Substitutions in a minibinder designed against a YgjP-like metallopeptidase domain

The target was a YgjP-like metallopeptidase domain-containing protein from Bacteroidales.

Target sequence: MGHRQAMNSTTVNHPQFGAVKITMRVSARRISARWKDGIVHFTIPPGCTGERLHEAIEILAPRLLKRRPELVYREGQVIDIAGLPVMIKRQGVKPDRVLGSMHDNAAYLEVGTAINLDSMAATRTISTLLCRIAEKAAPDLLIPRAIGLAREIGVAPASWHIMRGFRTLGKCTSRREIHLSYVIAFLPQELRDYVVWHELAHLSEMSHSPRFHAICDCYCHGREKQLTAALRAHRWQILK

Starting 80-residue binder: MEYKLTPEEQKVFTEQTQLAAKYGLSGKIFFILAELPLKLVGVTLEEKKEILKEFEERLKKYPEELQEFFKEKVTPAILS

Computed backbone of the complex, before any changes:
Amino acid sequence: MGHRQAMNSTTVNHPQFGAVKITMRVSARRISARWKDGIVHFTIPPGCTGERLHEAIEILAPRLLKRRPELVYREGQVIDIAGLPVMIKRQGVKPDRVLGSMHDNAAYLEVGTAINLDSMAATRTISTLLCRIAEKAAPDLLIPRAIGLAREIGVAPASWHIMRGFRTLGKCTSRREIHLSYVIAFLPQELRDYVVWHELAHLSEMSHSPRFHAICDCYCHGREKQLTAALRAHRWQILK
Amino acid sequence: MEYKLTPEEQKVFTEQTQLAAKYGLSGKIFFILAELPLKLVGVTLEEKKEILKEFEERLKKYPEELQEFFKEKVTPAILS
Repeated sequence: MGHRQAMNSTTVNHPQFGAVKITMRVSARRISARWKDGIVHFTIPPGCTGERLHEAIEILAPRLLKRRPELVYREGQVIDIAGLPVMIKRQGVKPDRVLGSMHDNAAYLEVGTAINLDSMAATRTISTLLCRIAEKAAPDLLIPRAIGLAREIGVAPASWHIMRGFRTLGKCTSRREIHLSYVIAFLPQELRDYVVWHELAHLSEMSHSPRFHAICDCYCHGREKQLTAALRAHRWQILK
Repeated sequence: MEYKLTPEEQKVFTEQTQLAAKYGLSGKIFFILAELPLKLVGVTLEEKKEILKEFEERLKKYPEELQEFFKEKVTPAILS
């Protein structure tokens, strides 16, 4: 019997969870499981059989599934905010903080090395910071293009505004004001344009009548139903 | 130390786990199979054969179809 290393690991594909990593550590005293790097990570003590791990998972799985983050940010990930790239990086200077910076027409979120990116707390913190960047930049990133789209179709709202929230991505008031939620900066350009065209159509028809849809579909070059479905199915890179 | 399953090893692990589902055993079989690479890290060919025989013995309490699949598909994939 030769000496074994203090830690052995393998990654296997689970039919339900996808890739899972299993690590045997000689120092471990119990079976544990957590989300890390987007996969489930089990740590087991020496001598733990597959049968025993299976039994333990029945106890652990409900808590593990309840804590599964739908949105997890990764080192090296780039989030696009209407053409402003935001890069997720790690830094050791303030290991419990996320630091922001801007240079070379990009933004950086530098996540402290002590922060567990698989945690819901990290997801909430990073999502909040992304939203702050988007809201600050939204007038410059969204309004010039929206003005250009209005000009192309021959309409002119009285004014343009940035608003907040997910429940309403845009609105058109009876005073011909168009409000765009900053969150649309996280959409691909064609979906951002769709939100703008939708609100511009309200300048001619305030209700969602057949006349409204004819106008909106014309603005969308015949793609209203396709773009509506795509917007409804969109997977957001921030928390709602 | 990490054991990296080959594409063939991963395929046969998945197939045996799927086969076990018809007996309600997919979860248990999955983790039994996952234990195997942890034991194979850094072993000699003769140790590998001994470990595979140990797992064959452990599988005798499960349906014959699962035993035969391990002998005929999983063992050759690991020994290749």

All structures and outcomes below were predicted by computation, and none was checked by experiment.

1. The first mutant changed the binder's R to M at position 58, in helix 3, where the arginine formed a salt bridge with target E51. Its predicted binding trailed that of the starting sequence, which remained the working design. M58 made no lasting contact with the target. Binder K61 and Y62 engaged E51 instead, but apparently did not make up for the lost arginine.

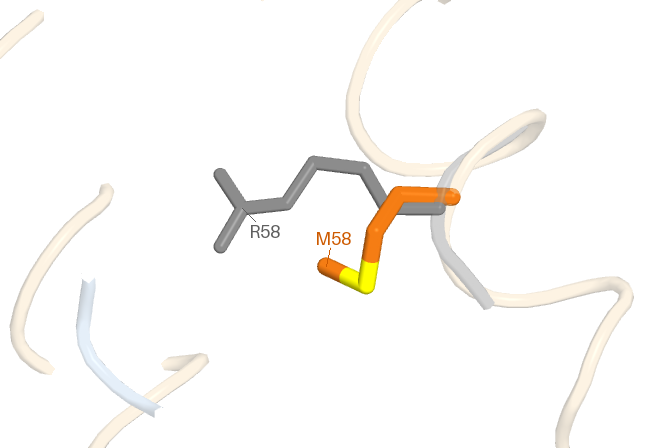
R58M, with the old binder laid onto the new pose and no target residue near enough to draw; close-ups show old side chains in gray, new ones in orange and target residues in blue. Each close-up shows one of several predicted models, with close polar atoms joined by dashes; the text counts only contacts that most of the models share.

2. Two substitutions were made in binder helix 2: F to Y at position 31 and L to M at position 38. F31 had packed against target H14, F42, G50, L53, H54 and I57, and L38 against target N8, S9, T10 and I22. The pair seemed to hurt predicted binding badly and was dropped. No reliable bound pose emerged. A hydroxyl may be hard to accommodate in the largely nonpolar site around F31, although the methionine could also have been responsible.

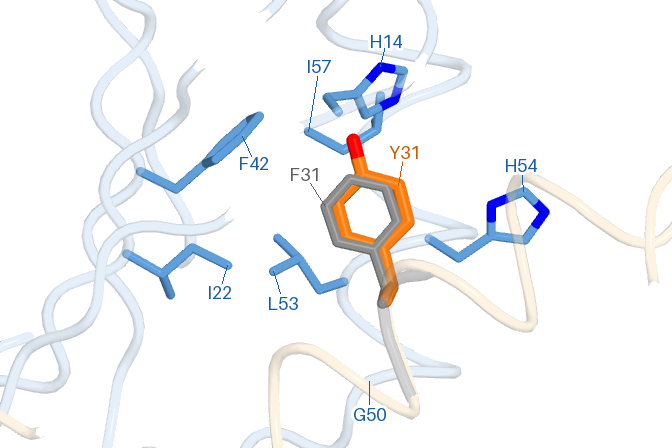
F31Y laid onto the earlier pose, among target H14, I22, F42, G50, L53, H54 and I57.

3. This mutant changed L to N at position 38, where the leucine lay against the target strands at N8 to T10 and I22. Once the substitution was made, the modelled interaction was severely undermined, and the working design was kept. The complex could not be placed with confidence. The polar amide probably could not replace the leucine's hydrophobic cover over I22 and the adjacent strand.

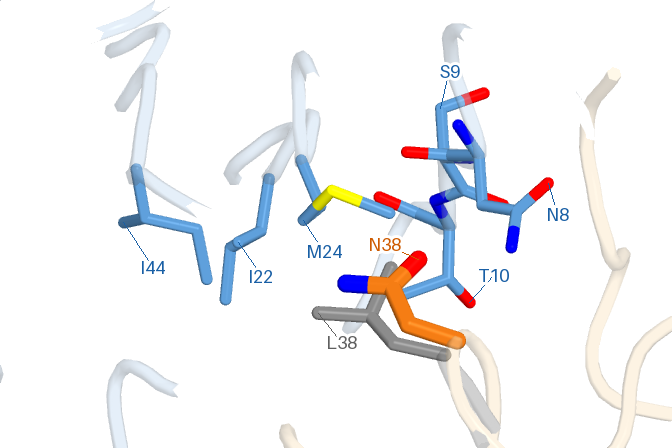
L38N laid onto the earlier pose, near target N8, S9, T10, I22, M24 and I44.

4. The substitution was I to M at position 32, a helix 2 residue that rested on target E51. It was unfavorable for predicted binding and was not retained. M32 only grazed target G50 and E51, suggesting that the compact, branched isoleucine fitted the start of this target helix better than a flexible, unbranched chain.

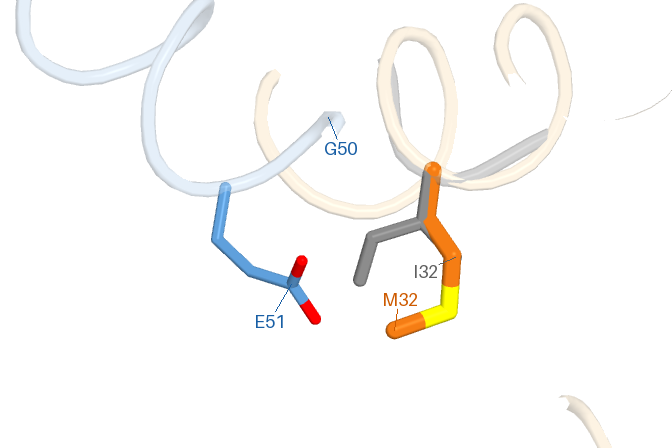
I32M beside target G50 and E51.

5. The binder was changed from F to M at position 31, whose ring sat between target H14, F42 and the helix spanning G50 to I57. Predicted affinity slipped sharply, and the mutant was set aside. It had no dependable pose. Because methionine is also nonpolar, hydrophobicity alone appeared insufficient, and the site probably needed the breadth and rigidity of the ring.

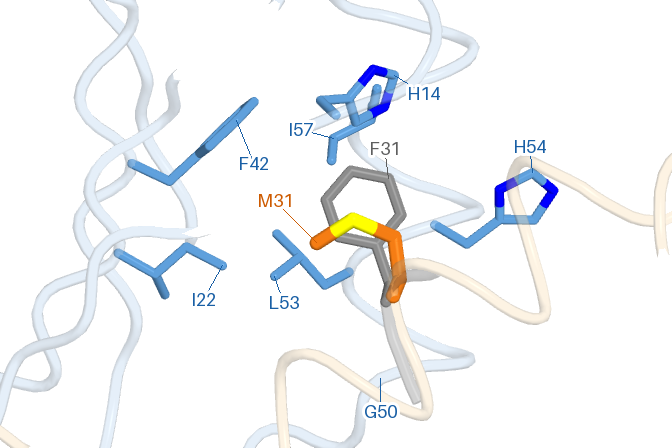
F31M with target H14, I22, F42, G50, L53, H54 and I57.

6. This mutant combined L to M at position 38 with G to R at position 42. L38 had covered target N8 to T10 and I22, while G42, in a binder loop, had no steady contact. The models indicated that binding would probably be heavily compromised, so neither was kept. No clear pose was found. Methionine may have fitted the strands poorly, or the loop may have needed glycine's backbone freedom; the two effects could not be separated.

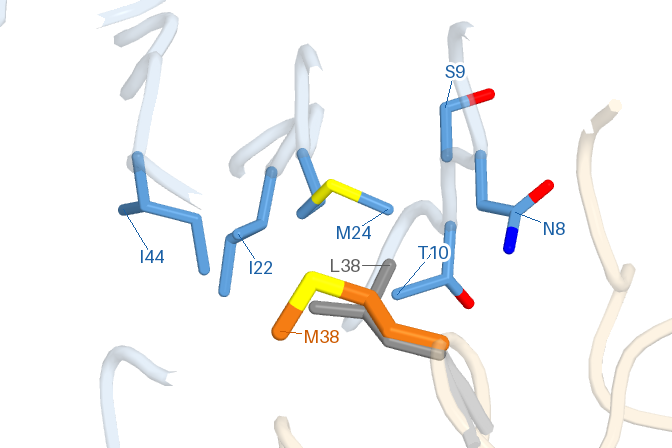
L38M laid onto the earlier pose, near target N8, S9, T10, I22, M24 and I44.

7. The substitution was V to I at position 41, in the loop after binder helix 2, where the valine packed against target N8. Predicted binding surpassed that of the working design, and this mutant took its place. I41 touched the same residue. Its extra methylene group may have filled the space against N8 more fully while preserving valine's branched shape.

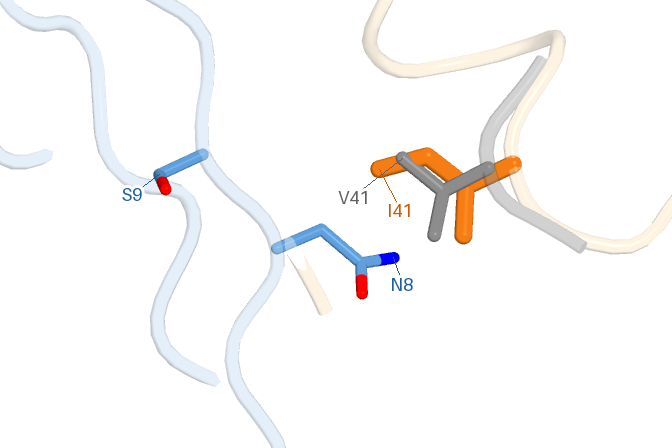
V41I next to target N8 and S9.

8. The next mutant carried F to L at position 30 and R to I at position 58. In helix 2, F30 had contacted target V12 to P15 and V20, and R58 had paired with target E51. The combination seemed to do serious harm to predicted binding and was rejected. Its pose was uncertain. Losing the arginine had been costly in mutant 1 and probably contributed here, leaving the leucine's own effect unknown.

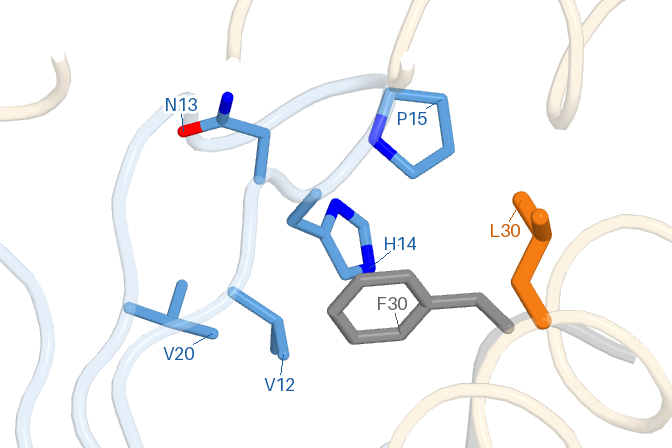
F30L laid onto the earlier pose, near target V12, N13, H14, P15 and V20.

9. Helix 2 received K to E at position 28 and A to V at position 34. K28 had leaned on target H54, and A34 had only brushed target T10, V12 and I22. With both made, the computed interaction was greatly weakened, and the working design stood. E28 still met H54 and V34 packed against V12 and I22, but binder L38 lost target N8. The larger valine may have shifted the helix, or the new negative charge may have been repelled by nearby target E51.

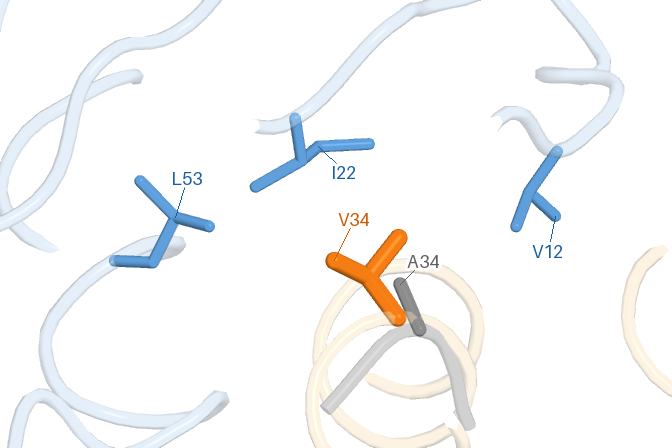
A34V facing target V12, I22 and L53.

10. This mutant changed L to Q at position 38 and R to L at position 58, residues that had covered the target strands and paired with target E51, respectively. The pair was strongly unfavorable for predicted binding and was discarded. No trustworthy pose was obtained. A polar amide at 38 and an uncharged residue at 58 had each scored against binding when tested alone, so both probably contributed.

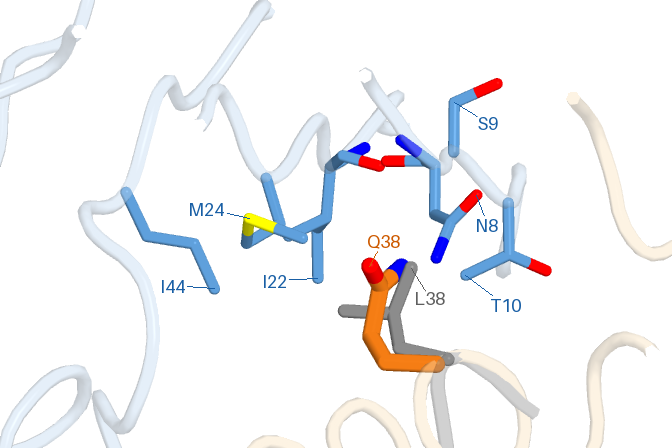
L38Q laid onto the earlier pose, near target N8, S9, T10, I22, M24 and I44.

11. The binder's N-terminal loop received E to Q at position 2 and L to F at position 5. E2 had lightly touched target S9 and T11, and L5 had packed against target V12. Predicted affinity fell steeply, and neither substitution was carried forward. Both new residues kept those partners, while binder Q10 lost target N13. The bulkier ring may have displaced the start of helix 1, but the contacts did little to explain so large a decline.

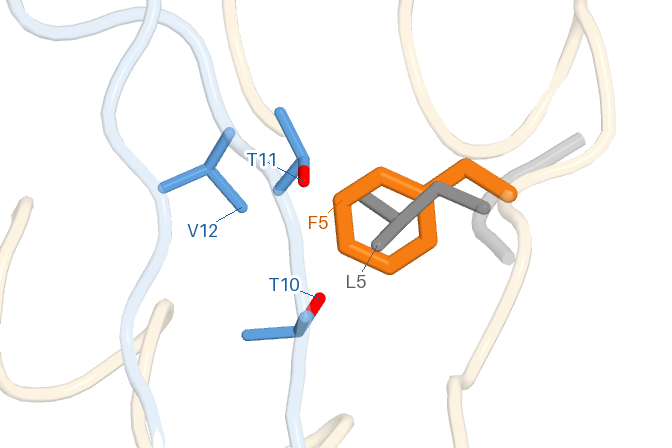
L5F alongside target T10, T11 and V12.

12. The substitutions were E to D at position 35 and R to S at position 58. E35, in helix 2, had packed against target T49 and hydrogen-bonded to the backbone of G50, despite lying near the like-charged E51, R58's partner. According to the models, binding would probably be much impaired, and the working design was unchanged. The binder had no well-defined pose. The shorter aspartate may have failed to reach G50, and serine could not supply the salt bridge.

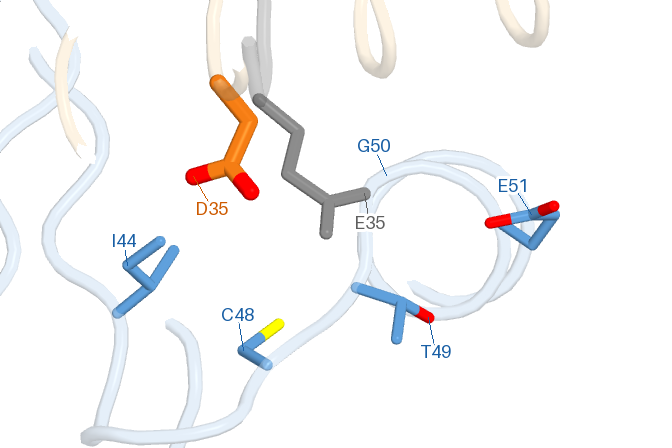
E35D laid onto the earlier pose, near target I44, C48, T49, G50 and E51.

13. This mutant paired F to Y at position 31 with L to A at position 38. F31 had occupied the site beside target L53 and I57, and L38 had lain over the target strands. Predicted binding fell far behind that of the working design, which was retained. No convincing pose was produced. Alanine would remove most of the leucine's packing surface, and the tyrosine hydroxyl may have added a penalty, although tyrosine was never tested alone.

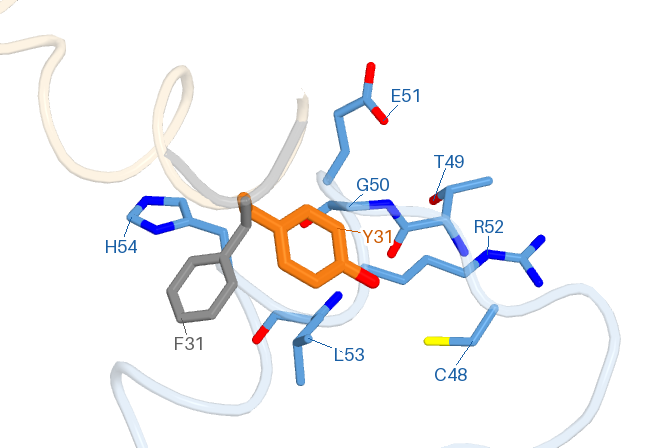
F31Y laid onto the earlier pose, near target C48 to H54.

14. The binder was changed from E to F at position 2 and from I to A at position 32. E2 had made glancing contact with target S9 and T11, and I32 had packed against target E51. Together they seemed very damaging to predicted binding and were not adopted. The pose was unresolved. Lost packing at 32 would agree with mutant 4, but an aromatic ring at the polar position 2 may also have interfered.

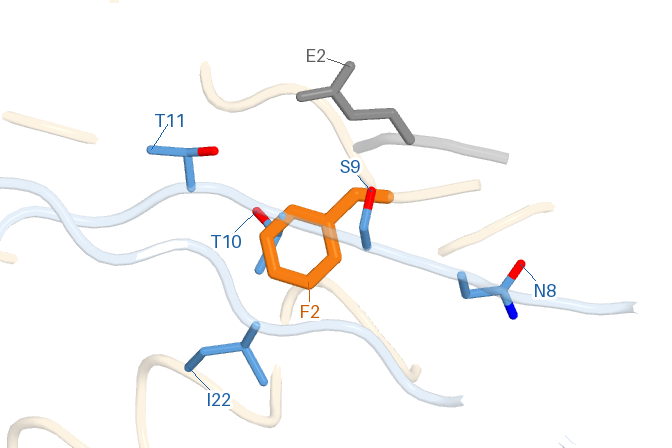
E2F laid onto the earlier pose, near target N8 to T11 and I22.

15. This mutant carried M to Q at position 1 and F to T at position 30. The backbone of M1 had hydrogen-bonded to that of target M7 and S9, and F30 had spread over target V12 to P15 and V20. Once both were made, the predicted interaction was strengthened, and the mutant became the working design. Q1 kept the backbone bonds, while T30 packed only against V12. Binder K28, F31 and I32 gained target E51, I22 and G50, respectively, whereas binder Y3, L5 and Q10 lost contacts with target T10, V12 and N13. The smaller threonine may have let helix 2 settle more closely, but neither substitution could be credited alone.

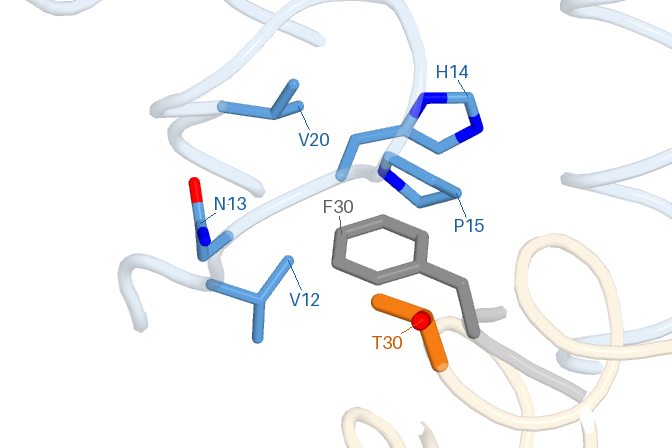
F30T near target V12, N13, H14, P15 and V20.

16. The substitutions were T to N at position 14, in helix 1, and E to K at position 64, in helix 4. Neither original residue had consistently touched the target. The pair was favorable for predicted binding and was carried forward. N14 grazed target N13, and K64 made no stable contact. Binder Y3 regained its hydrogen bond to target T10, A34 packed against target V12, and T30 moved from V12 to H14. The benefit may have been indirect, and the contacts did not reveal which substitution supplied it.

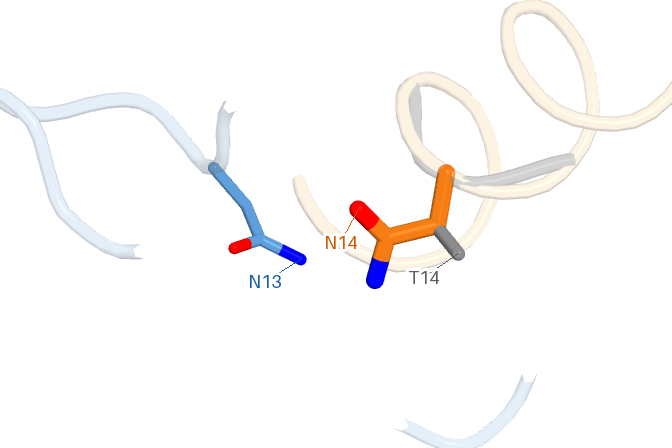
T14N beside target N13, with the old binder laid onto the new pose.

Mutant 16 was the best design overall, carrying M1Q, T14N, F30T, V41I and E64K. Its predicted binding was far better than that of the starting binder, and its interface was modelled with confidence.

Final sequence: QEYKLTPEEQKVFNEQTQLAAKYGLSGKITFILAELPLKLIGVTLEEKKEILKEFEERLKKYPKELQEFFKEKVTPAILS

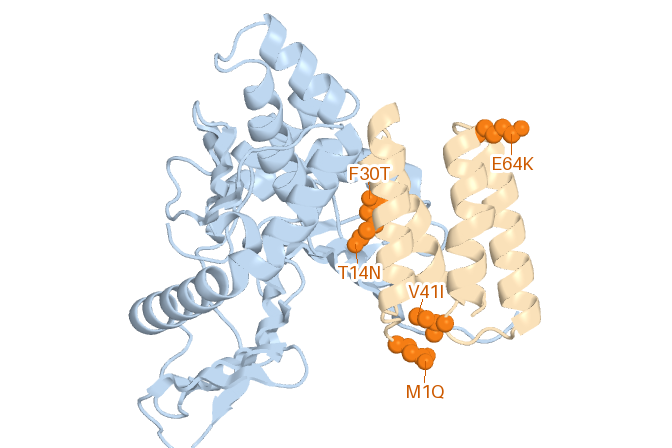
The final complex, with the target in pale blue, the binder in pale orange and side chains that differ from the start as orange spheres.

Taken together, the predictions favored an interface carried by binder helix 2, with phenylalanine at 31 between target H14, I22, L53, H54 and I57, and leucine at 38 over target N8 to T10. They also favored branched nonpolar side chains on either side, with isoleucine at 32 against target G50 and E51 and at 41 against target N8. Position 30 did not need an aromatic ring, since threonine served there alongside Q1.

Polar contacts completed the modelled interface. The backbone of binder Q1 and Y3 paired with the target strand at M7 and S9, and binder E35 hydrogen-bonded to the backbone of target G50. Target E51 appeared to prefer a positive partner at 58, supported by binder K61 and Y62.

The predictions argued against methionine at 31 or 32, a polar residue at 38, and removal of the charge at 58. Tyrosine at 31, aspartate at 35, glutamate at 28, arginine at 42 and bulkier residues at 2, 5 or 34 warranted caution, although each was disfavored only in combination with another substitution.